Interviewer: The target is a cupin from Chloroflexota: MPLDISSVPRPEWTPLAQEGCVNVKGKILLIQDNLTIALLRFEPGGMIPERSADYPTDVVCLEGGGFTGVGNEEGELSPGYKALWPADELHRLWTEDESMVALMIEHYTPGG

The starting binder is this nanobody: EVQLVESGGGLVQPGGSLRLSCAASGFTLSDYIMSWVRQAPGKGLEWIGRILRNGNLEYNPSLKSLVTISRDNSKNTLYLQMNSLRAEDTATYYCATSLSVLFPGHLVYWGQGTTVTVSS

A model of the two together, with the target as the first chain:
């Protein structure tokens, strides 16, 4: 294939679809059949409440810092570190005194 | 070929009810999160609600009492029941596929839309 350079969407920061999210917005950078790459911006006291998804997700902290949990385990997420949210596991993501910018990569498989 | 075809739109009186359909072909509807969105004239997209792959329903809180989403897997068809319609519900209504539970803008395949006009 020849080199293909194209624009990416430059959407505004928008609210998330999940109920109970506070002080956090998202910005999609790339959508493909099998994945989404997006940014999250948290203000202090931001929260994506506990939920599961039927696909795994990588959450990479780029700036600031916060916390994530999977099941009964929790830990700090700081710049340069990432966490994996396995498929079908309850997960959560939040900030306390700091803001955070995170990169999120959702990995889908249709039908499973 | 993947297709989504909405139908059931038309003119309806305020206070009336309408059921929209979205027929899917080229893929199995229950393999996706299926969403309804609408666009009123001159406005941006408004998310109405969705049905997850496991059948769980989620709605825009401001519309939750007015709409019901269902699917019939044997007909590969998604439905939107709307009640107590108002002039502000005038819009083009779209069904769309998604896989993301978190990002509402993750809409992979779209229908052509069906127009609902609520006139007094």
């Amino acid at each position: 294939m020849p080199l293909d350079i194209s624009s990416v969407p430059r959407p505004e920061w928008t609210p998330l679809a999940q109920e109970g999210c506070v002080n956090v917005k998202g910005k999609i950078l790339l959508i493909q059949d099998n994945l989404t790459i997006a940014l999250l911006r948290f203000e202090p006291g931001g929260m994506i409440p506990e939920r599961s998804a039927d696909y795994p997700t990588d959450v990479v902290c780029l700036e600031g810092g916060g916390f994530t949990g999977v099941g009964n385990e929790e830990g700090e997420l700081s710049p340069g570190y990432k966490a994996l949210w396995p498929a079908d596991e309850l997960h959560r993501l939040w900030t306390e005194d700091e803001s955070m910018v995170a990169l999120m990569i959702e990995h889908y498989t249709p039908g499973g | 070929e993947v297709q989504l075809v909405e139908s059931g739109g038309g003119l309806v009186q305020p206070g009336g009810s309408l059921r929209l359909s979205c027929a899917a072909s080229g893929f199995t509807l229950s393999d996706y999160i299926m969403s309804w969105v609408r666009q009123a004239p001159g406005k941006g997209l408004e998310w109405i609600g969705r049905i997850l792959r496991n059948g769980n329903l989620e709605y825009n809180p401001s519309l939750k009492s007015l709409v019901t989403i269902s699917r019939d897997n044997s007909k590969n068809t998604l439905y939107l029941q709307m009640n107590s319609l108002r002039a502000e519900d005038t819009a083009t209504y779209y069904c769309a596929t998604s896989l993301s539970v978190l990002f509402p803008g993750h809409l992979v395949y779209w229908g052509q839309g069906t127009t609902v006009t609520v006139s007094s």

Designer: Every structure and binding outcome here is a computer prediction, not a measurement.

Interviewer: Numbering straight along each chain, the first mutant is R53N, in the binder's CDR2. What happens?

Designer: Predicted affinity decreases sharply. Binder R53 forms a salt bridge with target D54, which the shorter, neutral asparagine cannot reproduce. That loss is the likely cause, although the mutant has no reliable pose to inspect. The starting sequence remains the working design.

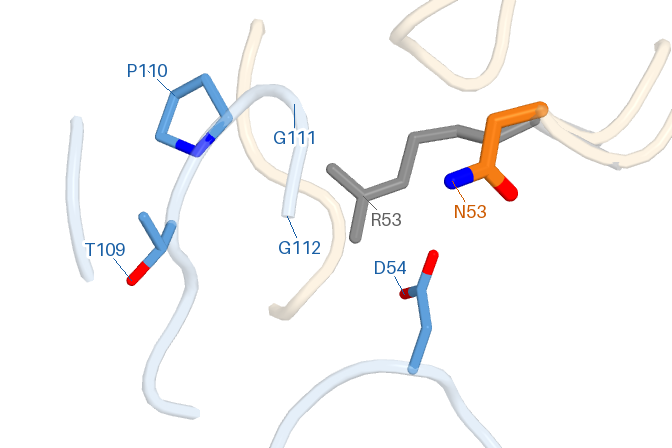
R53N is laid onto the earlier design's pose near target D54 and G111, with the old side chain gray, the new one orange and target residues blue. The close-ups each come from a single predicted structure, whose polar contacts are dashed; the text goes by what most predictions agree on, which may be fewer bonds.

Interviewer: What about E58D+H106Y, in CDR2 and CDR3?

Designer: The modelled interface deteriorates, so neither is kept. Binder E58 pairs with target R51, while binder H106 rests against target I31 and Y108 and hydrogen-bonds to target T36. Aspartate might fall short, or tyrosine might fit differently, but the mutant's placement is too uncertain to tell.

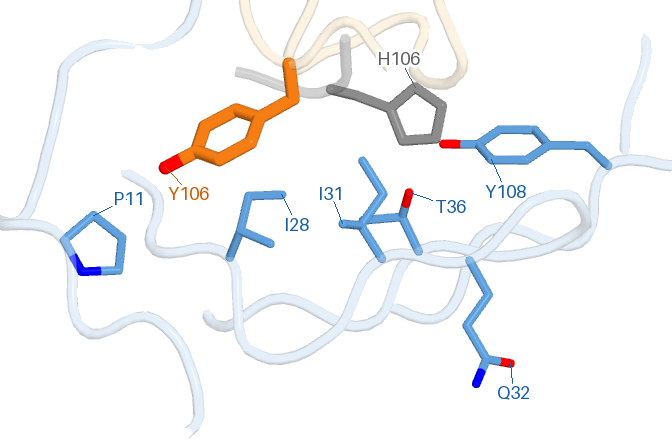
H106Y is shown with target I28, I31, T36 and Y108.

Interviewer: And E58D+G105D+H106D?

Designer: There is a large decrease in predicted affinity, and the mutant is dropped. Besides shortening binder E58, it puts two carboxylates where binder G105 grazes target I28 and I31 and binder H106 lies against that same I31. Trading a ring for charge beside hydrophobic residues may be costly, but no dependable pose emerges and no single mutation can be blamed.

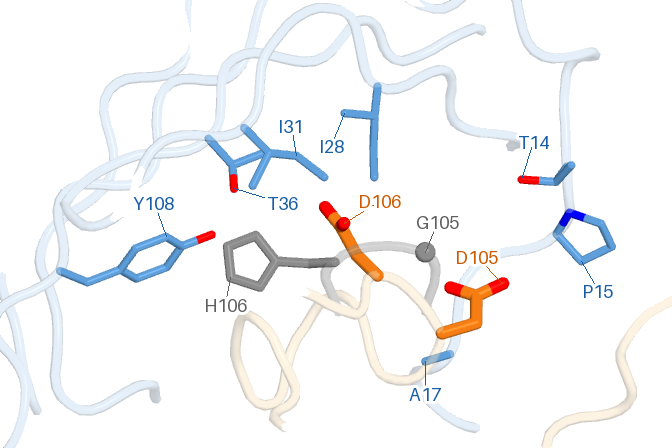
G105D+H106D is overlaid on the earlier design's pose beside target A17, I28, I31 and Y108.

Interviewer: How does D31N+R50H, in CDR1 and CDR2, fare?

Designer: Predicted affinity increases, making this the working design. Binder R50 sits close to target R51, so substituting histidine, which makes no lasting contact, plausibly relieves repulsion. Binder N31 stays against target G111 and adds a hydrogen bond between their backbones.

The pose also shifts. Binder I33 now meets target Y55 and Y108, while binder L102 loses its contacts with target L16 and A17. Either mutation could be responsible.

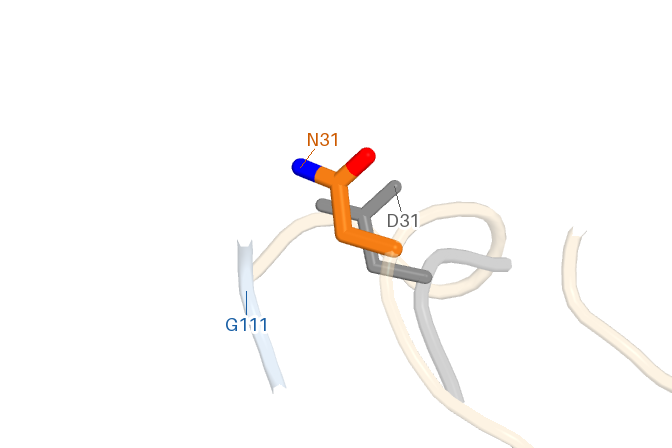
D31N appears beside target G111.

Interviewer: What does G105D+H106Y do in CDR3?

Designer: It improves the modelled interface, and both mutations carry forward. Where glycine has no stable partner, binder D105 forms a salt bridge with target R10. Binder Y106 keeps histidine's contacts with target I28 and I31, and its larger ring also reaches target P9. Both look useful, although each appeared earlier in a losing mutant, with other companions and before the pose shifted.

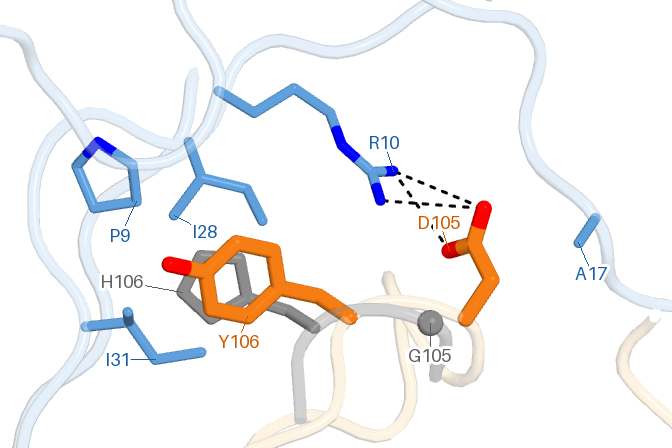
G105D+H106Y is drawn with target P9, R10, I28 and I31.

Interviewer: Next is L29F+E58D+P104Y, one mutation in each CDR.

Designer: Predicted affinity increases, and all three join the working design. Binder Y104 retains proline's contact with target Q18, adds packing against target A17 and hydrogen-bonds to that alanine's backbone. Binder position 29 has no persistent contact before or after, and E58D gives up the salt bridge to target R51. The tyrosine is the most visible explanation, but its effect is not isolated.

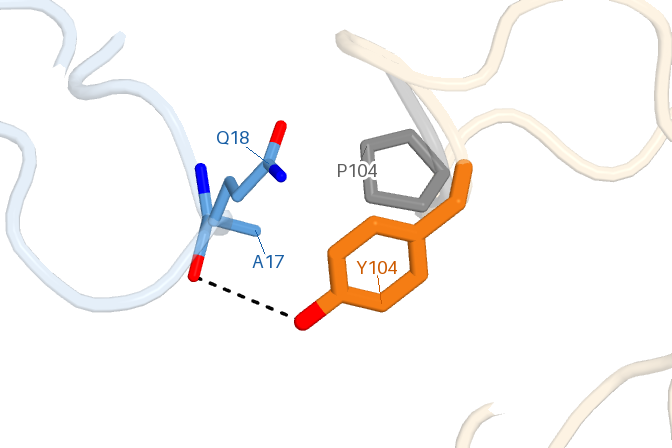
P104Y is shown with target A17 and Q18.

Interviewer: What if D105G alone restores the glycine?

Designer: The modelled interface deteriorates greatly. Without a side chain, this position loses both the salt bridge to target R10 and the packing against target A17. Neighbouring binder Y106 also loses target P9. This single mutation shows that the aspartate matters in the model, probably through its charge pairing, and it stays.

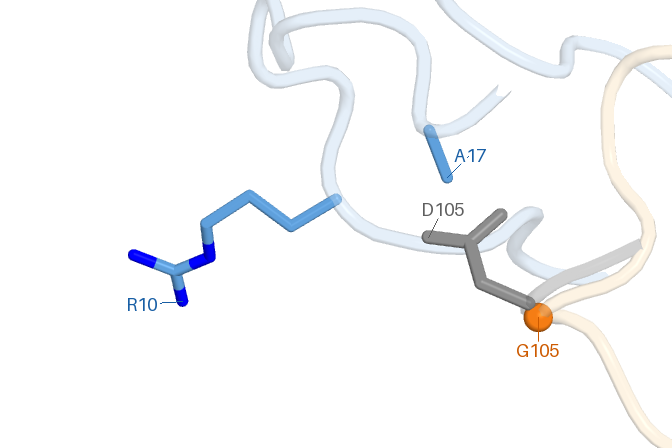
D105G is pictured with target R10 and A17.

Interviewer: How about D58E+D105F+Y106H?

Designer: Predicted affinity decreases, leaving the working design unchanged. Binder E58 regains the salt bridge to target R51, and binder F105 settles against target T14, G26 and I28. However, the bridge to target R10 disappears, and binder H106 does not reach target P9. The new contacts apparently fail to repay the losses.

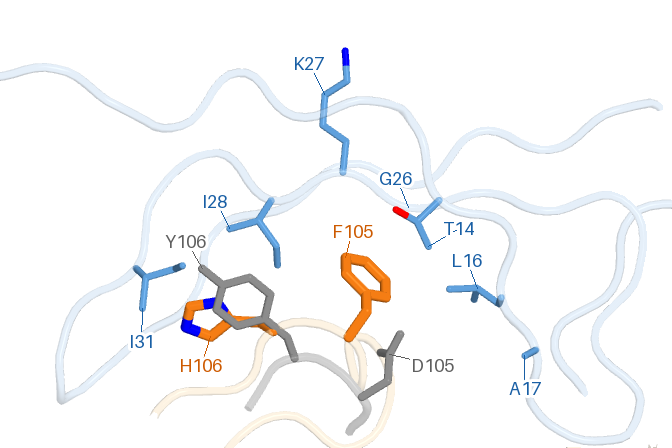
D105F+Y106H is shown among target T14, G26, I28 and I31.

Interviewer: What comes of R53K+L99W+Y106D?

Designer: A steep decrease in predicted affinity, so none is adopted. In the working design, binder R53 holds target D54 and Y55, binder L99 touches target I31 and Y108, and binder Y106 covers target P9, I28 and I31. Lysine changes the geometry of the charge, tryptophan adds bulk, and aspartate brings charge to a nonpolar patch. Any could hurt, and there is no trustworthy pose to help decide.

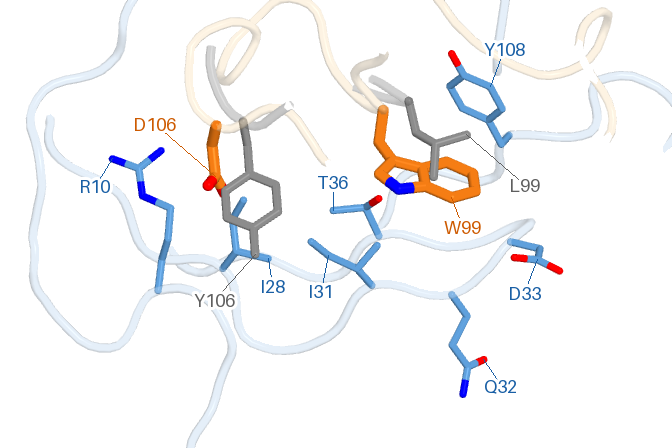
L99W+Y106D appears with target I28, I31, D33 and Y108.

Interviewer: And L99M+V101S, both in CDR3?

Designer: Predicted affinity is essentially unchanged, and the working design stands. Binder M99 keeps target Y108 but exchanges target I31 for D33. Binder S101 preserves the backbone hydrogen bond to target Y55, while replacing valine's packing against target A53 and Y55 with hydrogen bonds to target R51 and Y55. Polar contacts may substitute for nonpolar ones here, or the two mutations may offset each other.

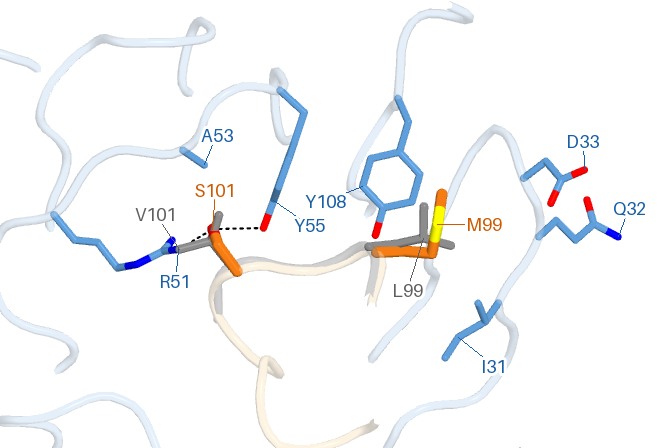
L99M+V101S is drawn with target D33, R51, A53, Y55 and Y108.

Interviewer: Where does L99I+Y104M+Y106R land?

Designer: The modelled interface deteriorates markedly, and the mutant is set aside. Binder I99 keeps target Y108 but loses target I31. Binder M104 still touches target A17, without tyrosine's hydrogen bond or its contact with target Q18. Binder R106 misses target P9 and puts a positive charge against target I28 and I31. These losses may add up, though their shares are unknown.

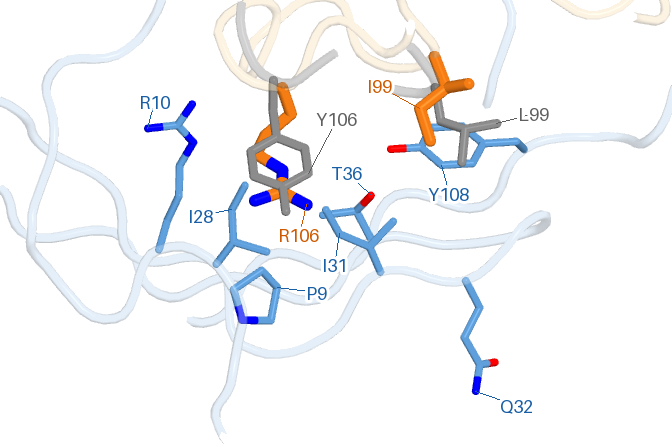
L99I+Y106R is shown with target P9, I28, I31 and Y108.

Interviewer: What does L99F do by itself?

Designer: It decreases predicted affinity, so leucine stays. Phenylalanine keeps the contacts with target I31 and Y108 and adds target D33, so the contacts alone do not explain the result. A rigid ring may simply fit this space less well.

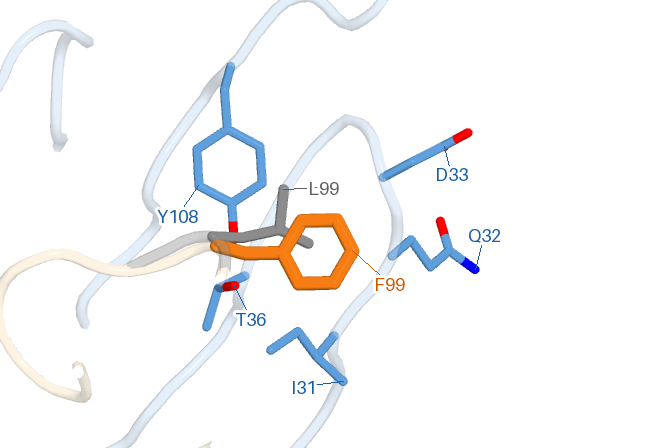
L99F is pictured beside target I31, D33 and Y108.

Interviewer: How does S100G+D105F turn out?

Designer: Predicted affinity decreases heavily, and neither is retained. The mutations remove binder S100's hydroxyl, at a position hydrogen-bonded to target E106, and binder D105's salt bridge with target R10. Glycine may also loosen CDR3, but that is conjecture because the mutant cannot be placed reliably.

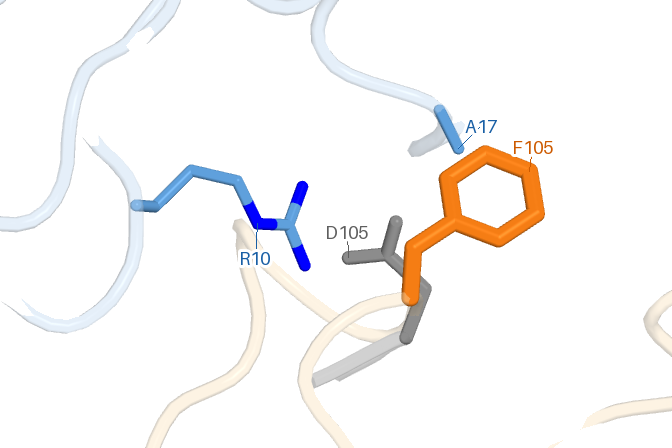
D105F appears with target R10 and A17.

Interviewer: What about V108I, near the end of the binder's CDR3?

Designer: The modelled interface improves, and this becomes the working design. Valine makes no sustained contact, whereas isoleucine, one carbon larger, just brushes target I31. Binder V101 also regains packing against target R51. With so little direct contact, the benefit may come from how the loop sits.

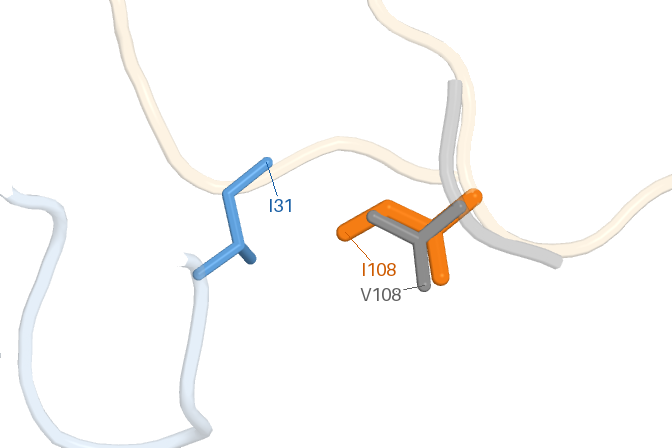
V108I is shown next to target I31.

Interviewer: And L102G, in the middle of that loop?

Designer: Predicted affinity decreases drastically, so leucine is kept. Binder L102 nestles among target L16, Q18, I48 and M104, a largely hydrophobic group. The mutant yields no convincing pose, but glycine would presumably leave that space empty and make the loop more flexible.

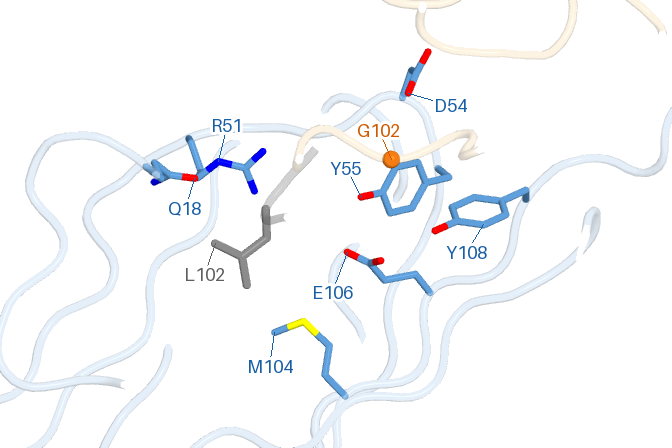
L102G is laid onto the earlier design's pose near target Q18, R51, M104 and E106.

Interviewer: What happens when D105G+Y106H restores both starting residues?

Designer: The modelled interface deteriorates severely, and the reversal is discarded. Binder H106 still meets target I28 and I31, but the pair's contacts with target P9, R10 and A17 vanish. Over in CDR2, binder N54 also loses its hydrogen bonds to target D54 and D88. Since D105G alone is already very costly, the histidine's share is unclear.

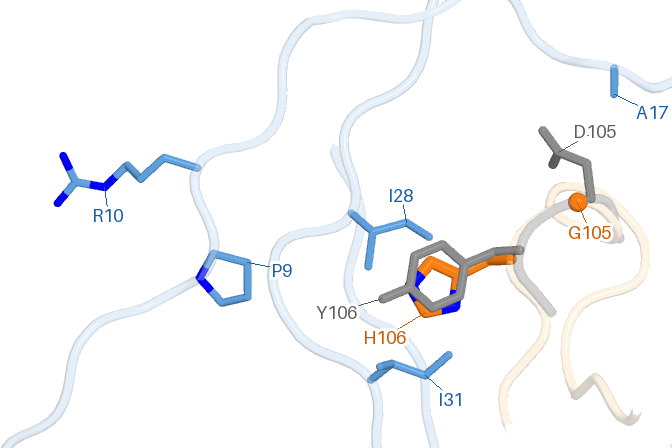
D105G+Y106H is drawn with target P9, R10, A17, I28 and I31.

Interviewer: How does T28V+Y32F+I108V compare?

Designer: It brings a large decrease in predicted affinity and is not kept. In CDR1, Y32F removes the hydroxyl and with it the hydrogen bond to target D33, while binder position 28 has no regular contact either way. I108V undoes the earlier gain, and binder V101 again loses target R51. The reversal probably contributes, and the missing hydroxyl may too.

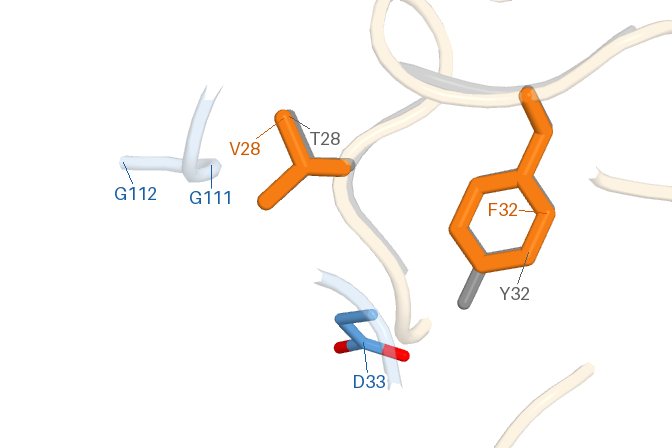
T28V+Y32F is shown with target D33, G111 and G112.

Interviewer: Which design comes out best overall?

Designer: The one carrying L29F+D31N+R50H+E58D+P104Y+G105D+H106Y+V108I. Its predicted affinity is far above the starting binder's, and its interface is modelled with confidence.

Its sequence is: EVQLVESGGGLVQPGGSLRLSCAASGFTFSNYIMSWVRQAPGKGLEWIGHILRNGNLDYNPSLKSLVTISRDNSKNTLYLQMNSLRAEDTATYYCATSLSVLFYDYLIYWGQGTTVTVSS

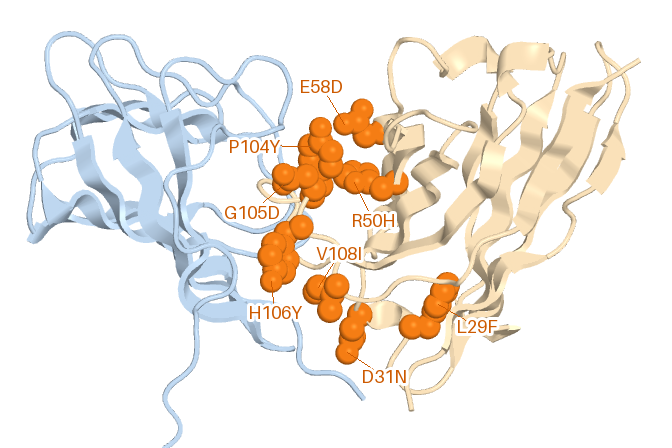
The whole final complex shows the target in pale blue and the binder in pale orange, with side chains that differ from the start as orange spheres.

Interviewer: So what does this target want from a binder?

Designer: The predictions favor a hydrophobic CDR3 centre surrounded by well-matched polar groups. Binder L102 fills the space by target L16, I48 and M104. Binder F103, never varied, lies against target L16, I28 and A38. Tyrosines appear to suit binder positions 104 and 106, one bonding to the backbone of target A17 and the other covering target P9, I28 and I31. At binder 108, isoleucine is preferred to valine.

Two charge pairs have support from single mutations: binder R53 with target D54, and binder D105 with target R10. The hydrogen bonds from binder Y32 to target D33 and from binder S100 to target E106 also look worth keeping, though that evidence comes from combined mutations.

The predictions argue against glycine at binder 102 or 105, asparagine at 53 and phenylalanine in place of leucine at 99. More tentatively, they disfavor a charged side chain at binder 106 and an arginine at binder 50 facing target R51.